# A nanobody against an XRE family transcriptional regulator

The target is an XRE family transcriptional regulator from Actinomycetota, possibly a single domain of it: MKRKVDYRWRLREIMAQHGMFRTNDLTPHLVERGINLSSSQIHRLVTGTPERLSLPVPTALCDIFDLTPADLIVTTAEKVARKTATGHGHQVVDLAETRPTRARERIGGMPRTSGSRP

The starting nanobody, numbered sequentially along its chain: QVQLVESGGGLVQPGGSLRLSCAASGISSDRTYRGWYRQAPGKQRELVARSLSNGSTFYADSVKGRFTISRDNDKSTVYLQMNSLKPEDTAVYYCNIQAGYRGSYSGEESWGQGTQVTVSS

Backbone model:
């Protein structure tokens, strides 16, 4: 039995929902909370998908935007394939190729379709 | 059920000021995003200002330094003080409350009916 786990880093989306469209818009908020990152570190934090973070960083982000860690990091898990005890399972299906919707859209404008229109 | 009533819109000359108010009822959570959005004719609705329960505020670049959002949790009211108004601020202004901040998209969102602000000489 194998499980495919993945995650989506939502920082850029959350920043856009707050009118923050440039990576350096985040800097003063981080400095206020004692997080002193270089411009390149902030750029990677915002535009990339970090694989390692010291915990003070997501903690500060949660305070800036009044969030929980689950709002920043949306996790997924899928079964890829399983092998039976009788030896039938020689084939592994890689479901990573079948999840197109997670990276479908970068939303710059916050509430473009946030429900009804007046 | 959350209901929002905006007031304070009107006609004002360039350089003038207006104060918008949004009275809310039926709020079941103290943790809400509260905001003001606006929509000018032929344009998409855009964020003007947002206030978070932790006291943080955020503004569109076009209004920074001129507009101030505030909230009074005891009265369930959110305000937008608009100073140094320009013709390009002419729009319908909508109050918005989003309950629940988990996932940004999962909380119930409530909108007011809008109040017209017209900046014209």
């Amino acid at each position: 039995m194998k499980r495919k786990v993945d995650y989506r880093w939502r920082l850029r989306e959350i920043m856009a929902q707050h009118g923050m469209f440039r990576t350096n818009d985040l800097t003063p908020h981080l400095v206020e909370r004692g997080i002193n990152l270089s411009s390149s570190q902030i750029h990677r934090l915002v535009t990339g998908t970090p694989e390692r973070l010291s915990l003070p960083v997501p903690t500060a982000l949660c305070d800036i935007f009044d969030l929980t860690p689950a709002d920043l990091i949306v996790t997924t898990a899928e079964k890829v394939a399983r092998k039976t005890a009788t030896g039938h399972g020689h084939q592994v299906v890689d479901l990573a190729e079948t999840r197109p919707t997670r990276a479908r859209e970068r939303i710059g404008g916050m509430p473009r379709t946030s429900g009804s229109r007046p | 059920q959350v209901q929002l009533v905006e007031s304070g819109g009107g006609l004002v000359q360039p350089g003038g000021s207006l104060r918008l108010s949004c009275a809310a009822s039926g709020i079941s959570s103290d943790r809400t995003y509260r905001g003001w959005y606006r929509q000018a004719p032929g344009k998409q609705r855009e964020l003007v200002a947002r206030s978070l329960s932790n006291g943080s505020t955020f503004y569109a670049d076009s209004v920074k330094g001129r507009f101030t959002i505030s909230r009074d949790n005891d009265k369930s009211t959110v305000y937008l003080q608009m100073n140094s108004l320009k013709p390009e601020d002419t729009a319908v202004y909508y109050c918005n409350i989003q309950a629940g901040y988990r996932g940004s998209y999962s909380g119930e969102e409530s909108w007011g009916q809008g109040t017209q602000v017209t900046v014209s000489s």

All structures and binding outcomes here are computational predictions, and none has been measured.

## CDR2 and the helix ending at Phe65

The first mutant carries S56Y in the binder's CDR2, and predicted affinity falls sharply. Ser56 only grazes the target's Arg33, Asp63 and Ile64, and with tyrosine the model finds no reliable binding arrangement. A large aromatic ring may simply not fit so close to this helix. The starting design remains the baseline, the best design so far, on which each new mutant is built.

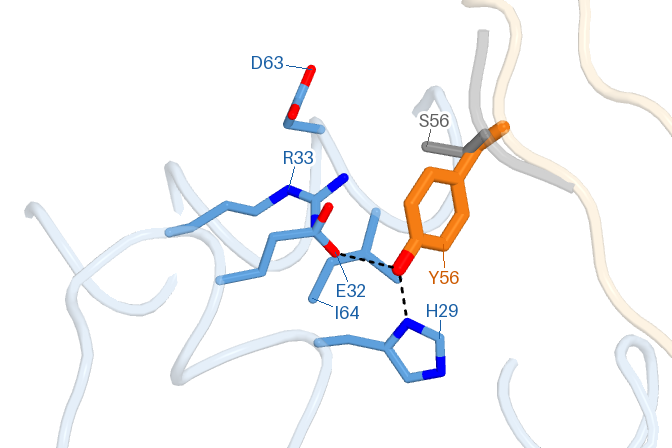
The S56Y replacement near target His29, Arg33, Asp63 and Ile64, with the old side chain gray, the new one orange and target residues blue. Dashes in these pictures mark polar contacts in a single prediction; the text goes by what most predictions agree on, which may be fewer bonds.

L52E, also in CDR2, is predicted to be severely damaging. Leu52 rests against the target's His18, Phe65 and Asp66, whereas the glutamate mutant has no dependable pose. The replacement probably gives up nonpolar packing against two rings while bringing a negative charge next to Asp66. Leucine stays.

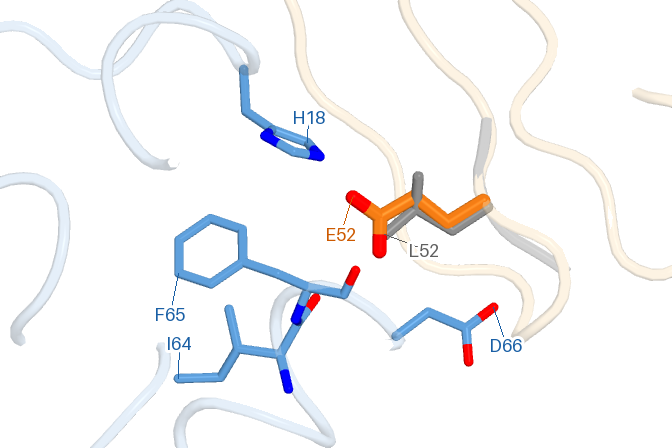
L52E, overlaid on the baseline pose, with target His18, Ile64, Phe65 and Asp66.

Pairing S56D with the CDR3 replacement R102V makes the binder far less likely to bind, by the model. Both original residues touch the target only lightly, Ser56 at Arg33, Asp63 and Ile64, and Arg102 at Thr68 and Asp71. The mutant cannot be placed with confidence. Adding a negative charge near Asp63 and removing a positive one near Asp71 could each be costly, and the pair does not separate them.

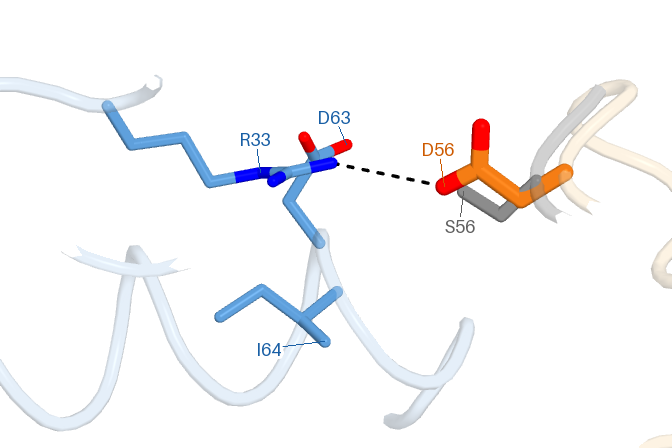
S56D beside target Arg33, Asp63 and Ile64.

The CDR2 double mutant R50Q with S53D comes out far behind in the prediction. In the baseline, Arg50 lies against the target's His18 and Ser53 just reaches Asp66. No convincing complex emerges once they are replaced. Glutamine may cover His18 less well, and the new aspartate may be repelled by Asp66, but neither can be blamed alone.

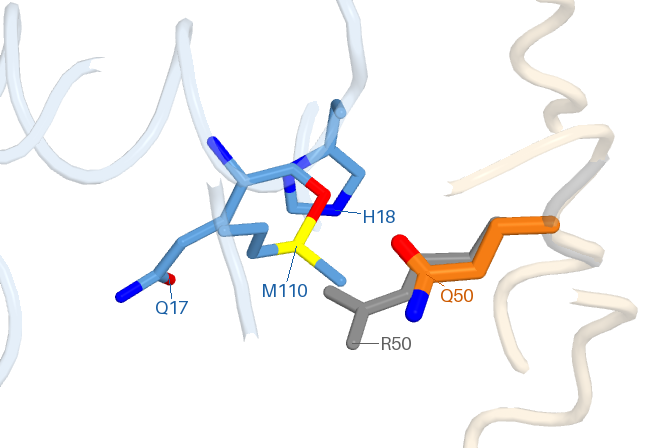
R50Q, overlaid on the baseline pose, with target Gln17 and His18.

With S56N, predicted affinity rises. Where serine made only glancing contact, Asn56 hydrogen-bonds to the backbone of the target's Asp63 and Ile64. The binder's Asn54 also gains a hydrogen bond from its own backbone to Asp66.

Carbonyl groups at the end of a helix often lack partners, and a small neutral amide can donate hydrogen bonds to them. That would explain why asparagine suits a place where bulky tyrosine does not, and where aspartate, of similar shape, could offer only acceptors. This mutant becomes the baseline.

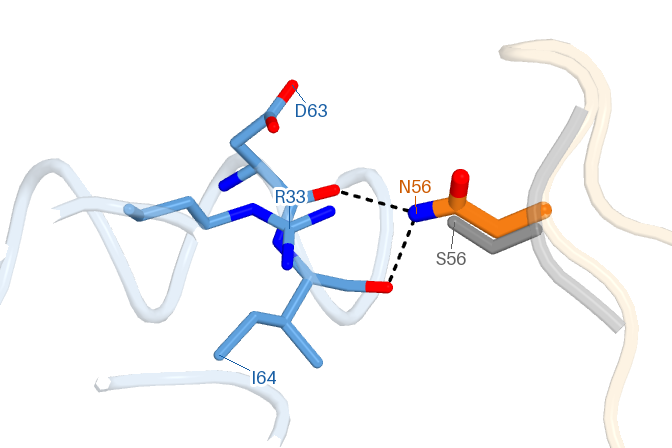
S56N with target Arg33, Asp63 and Ile64.

## The surface around His18

Y33A in CDR1, made together with R50K, is predicted to be advantageous. Tyr33 had been hydrogen-bonding to the backbone of the target's Phe65 and Asp66 and leaning on Asp66, while Ala33 makes no lasting contact. Lys50 does what arginine did, bonding to the Gln17 backbone and packing against His18. The binder shifts, and its Ser53 loses a backbone hydrogen bond to Asp66.

The contacts do not explain the gain, since bonds are lost. A smaller side chain may let the binder settle more comfortably, but this mutant alone cannot assign the credit. Both replacements are carried forward.

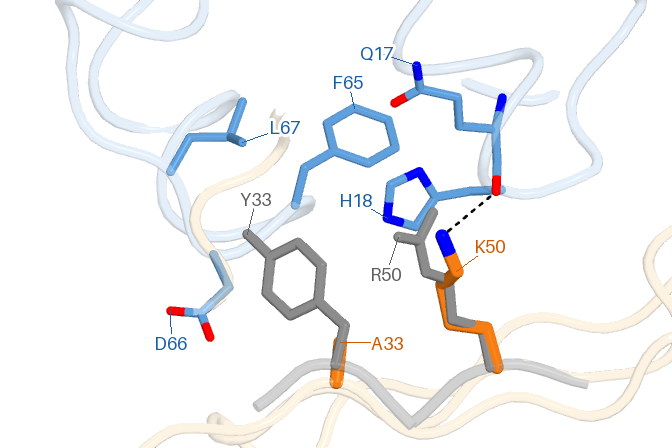
Y33A and R50K with target Gln17, His18, Phe65, Asp66 and Leu67.

Predicted affinity decreases steeply with K50E. The lysine's hydrogen bond to the target's Gln17 backbone and its packing on His18 give way to a complex the model cannot resolve. Glutamate is shorter and cannot donate a hydrogen bond to a backbone carbonyl, a likely reason that it cannot stand in for lysine.

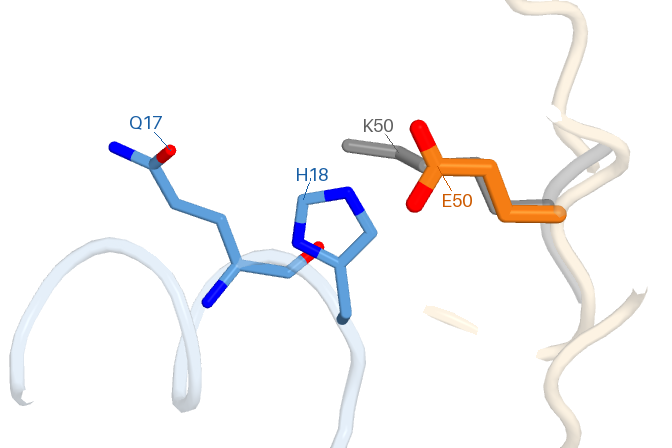
K50E, overlaid on the baseline pose, with target Gln17 and His18.

K50R, which restores the original residue, leaves predicted affinity about the same. Arginine still packs against the target's His18, and now hydrogen-bonds to that residue in place of the Gln17 backbone. Either long, positively charged donor appears to serve. Because this mutant keeps Ala33, it also suggests that the preceding gain came mainly from Y33A. The baseline retains Lys50.

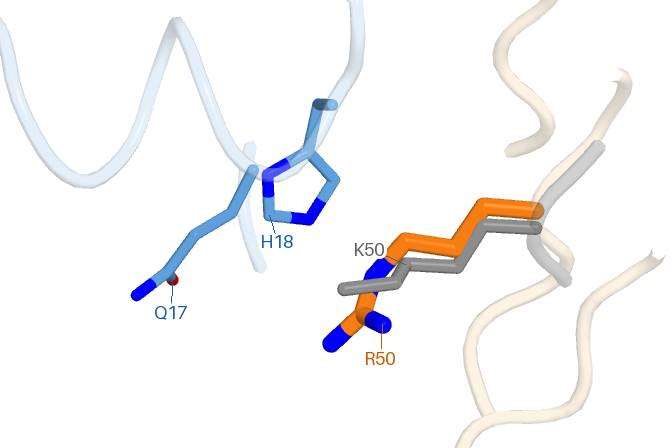
K50R with target Gln17 and His18.

F58K, in CDR2, comes out far behind in the prediction. Phe58 sits against the target's His18, Met20, Ile64 and Phe65, a largely nonpolar patch assembled from two helices and a loop. With lysine, no trustworthy pose is found. A flexible, charged chain presumably cannot replace the broad face of the ring, and its charge would be costly to bury here.

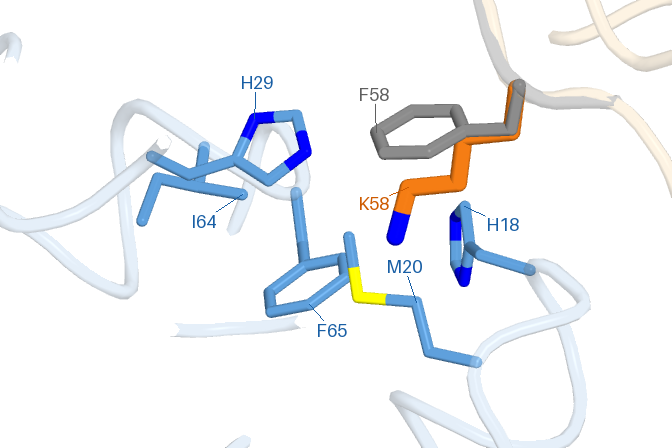
F58K, overlaid on the baseline pose, with target His18, Met20, His29, Ile64 and Phe65.

For the more conservative F58Y, predicted affinity falls, though less than with lysine. Tyr58 keeps the contacts with the target's His18, Met20 and Ile64, reaches His29 and adds a hydrogen bond to the Ile64 backbone. However, the binder moves and the ring loses contact with Phe65. Accommodating the hydroxyl seems to cost more in nonpolar fit than the new bond repays, so Phe58 stays.

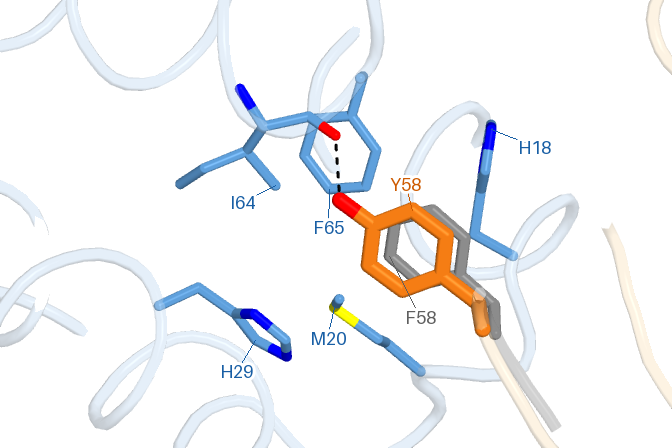
F58Y with target His18, Met20, His29, Ile64 and Phe65.

## Asp66 and its neighbors

Combining L52K with Y105K in CDR3 is predicted to be highly damaging, and the mutant has no well-defined pose. Leu52 packs against the target's His18, Phe65 and Asp66, whereas Tyr105 has no persistent contact in this baseline. Losing the leucine is therefore the likelier cause, in keeping with L52E, although an effect of Y105K cannot be excluded.

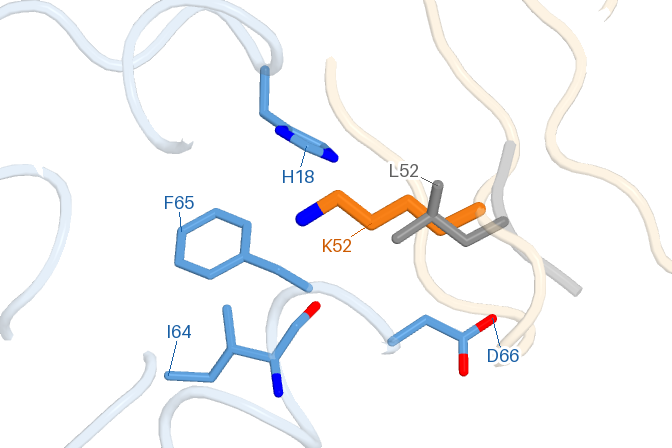
L52K, overlaid on the baseline pose, with target His18, Ile64, Phe65 and Asp66.

R102G is predicted to be tolerated, with no appreciable gain or loss. In the current baseline, Arg102 forms a salt bridge with the target's Asp66 and lies along Leu67 and Thr68. Glycine only brushes these residues and Asp71, and the binder repositions. The salt bridge thus appears dispensable, perhaps because an exposed ion pair gains little over contact with water. The replacement is not adopted.

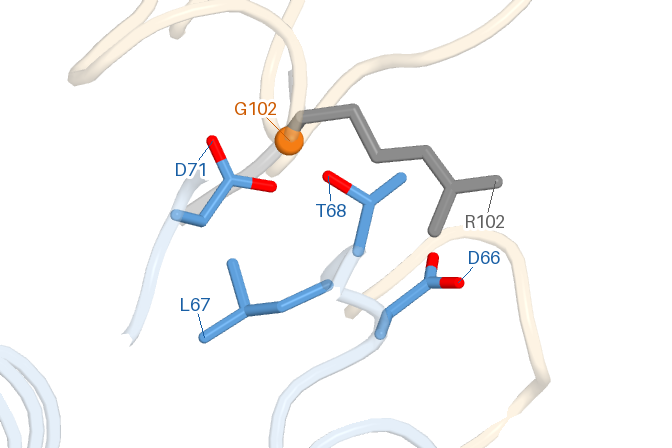
R102G with target Asp66, Leu67, Thr68 and Asp71.

S53H, in CDR2, makes the binder more likely to bind, by the model. Like the serine it replaces, His53 has only marginal contact with the target's Asp66, so direct contacts do not account for the improvement. The pose does shift, and the larger side chain may act indirectly by changing how the loop sits. His53 joins the baseline.

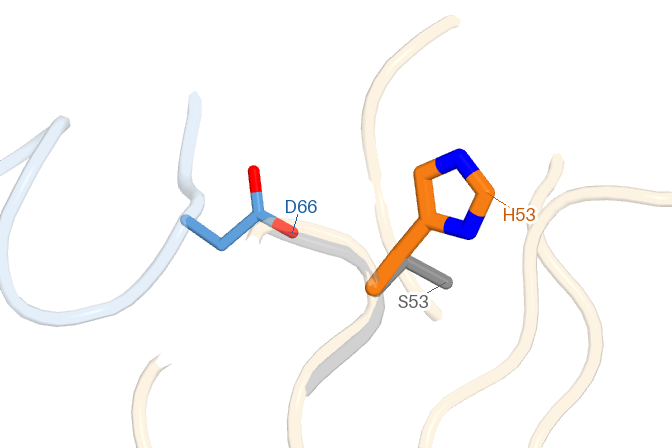
S53H beside target Asp66.

With R31K in CDR1, predicted affinity is essentially unchanged. Lysine reproduces both of arginine's interactions with the target's Asp66, a salt bridge and a hydrogen bond to its backbone, suggesting that either basic side chain will do. Elsewhere, a close approach of like charges between the binder's Asp61 and the target's Asp25 disappears, without evident benefit. Arg31 is kept.

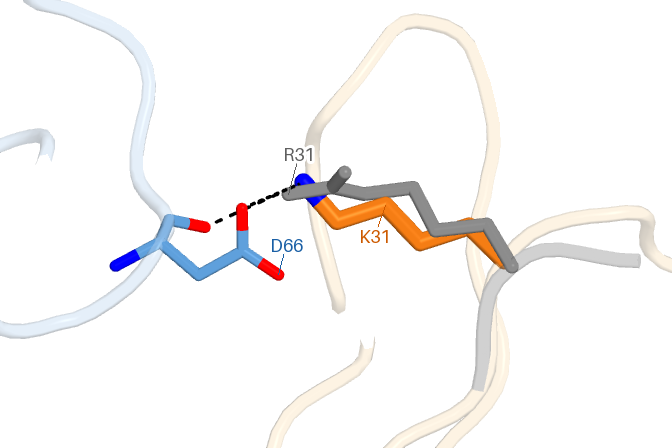
R31K and target Asp66, with the baseline binder overlaid on the mutant's pose.

## CDR2 over His18 and Phe65

K50D causes a large drop in predicted affinity. Lys50 bonds to the target's Gln17 backbone and lies across His18, but the aspartate mutant yields no credible complex. Aspartate has the same charge as glutamate and even less reach, which strengthens the inference that this site needs a long hydrogen-bond donor, preferably a basic one.

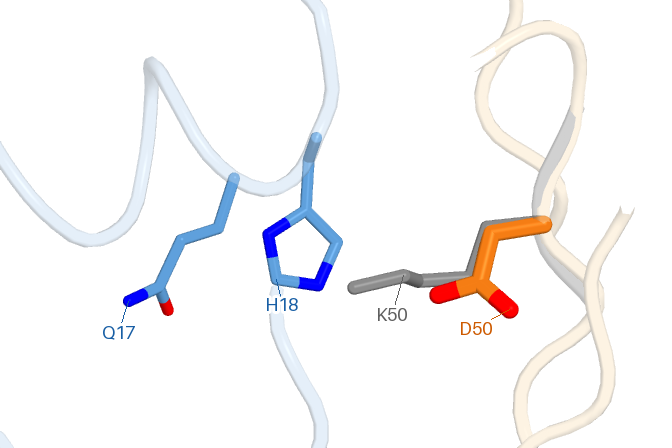
K50D, overlaid on the baseline pose, with target Gln17 and His18.

L52R comes out far behind in the prediction. Leucine's packing against the target's His18, Phe65 and Asp66 is again exchanged for an uncertain pose, even though arginine could in principle pair with Asp66. With charges of both signs faring badly here, compact nonpolar packing seems to matter more than a complementary charge.

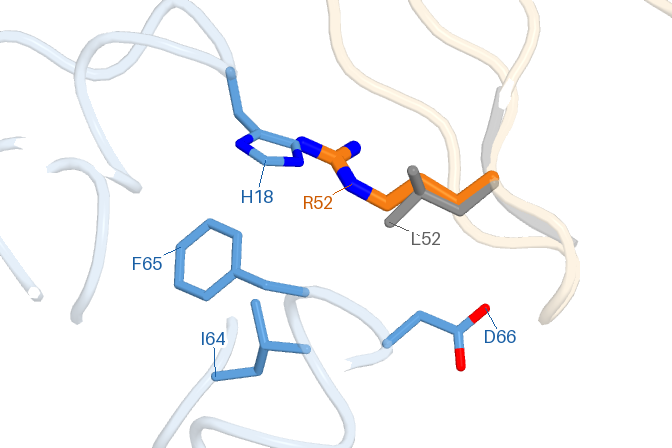
L52R, overlaid on the baseline pose, with target His18, Ile64, Phe65 and Asp66.

## What this target asks of a binder

The best design carries Y33A, R50K, S53H and S56N. It comes out far ahead of the starting nanobody in the prediction, and its interface is modelled with confidence.

Its sequence is: QVQLVESGGGLVQPGGSLRLSCAASGISSDRTARGWYRQAPGKQRELVAKSLHNGNTFYADSVKGRFTISRDNDKSTVYLQMNSLKPEDTAVYYCNIQAGYRGSYSGEESWGQGTQVTVSS

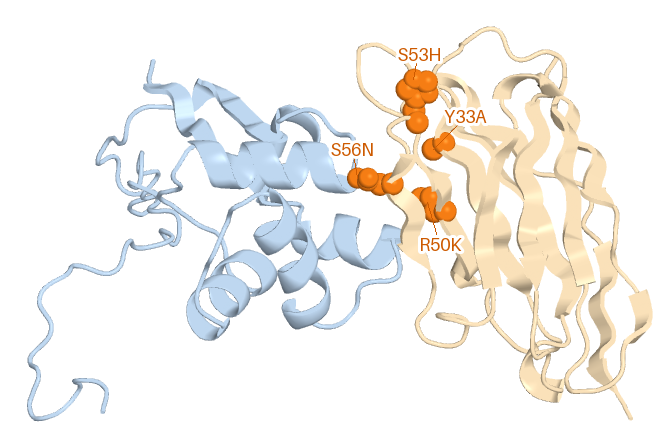
The final complex, with the target pale blue, the binder pale orange and the side chains that differ from the start as orange spheres.

The predictions favor a nonpolar core supplied by CDR2. The binder's Leu52 and Phe58 together cover the target's His18, Met20, Ile64 and Phe65, with framework Leu47 also resting on His18. Leucine and phenylalanine are the best residues tried at 52 and 58. Every mutant with a charge at either position fares far worse, and even an added hydroxyl at 58 lowers predicted affinity.

Around this core, the model favors hydrogen-bond donors. Position 50 suits lysine or arginine, reaching the target's Gln17 and His18. Position 56 suits asparagine, which joins Asn54 in bonding to the backbone at the end of the Asp63 helix. At position 31, arginine or lysine pairs with Asp66. In the best design, the CDR3 residues Ser104 and Tyr105 add hydrogen bonds to Asp71 and Asp66 respectively, though their individual worth is not established, and Arg102 appears optional. Alanine at 33 and histidine at 53 are also favored, possibly through the way they seat the binder.

The predictions argue against acidic residues at 50 and a bulky ring at 56. Aspartate at 53 or 56 is also suspect, although each was tried only alongside another replacement. Above all, they give no support to trading the nonpolar fit around His18 and Phe65 for an extra hydrogen bond or a possible salt bridge.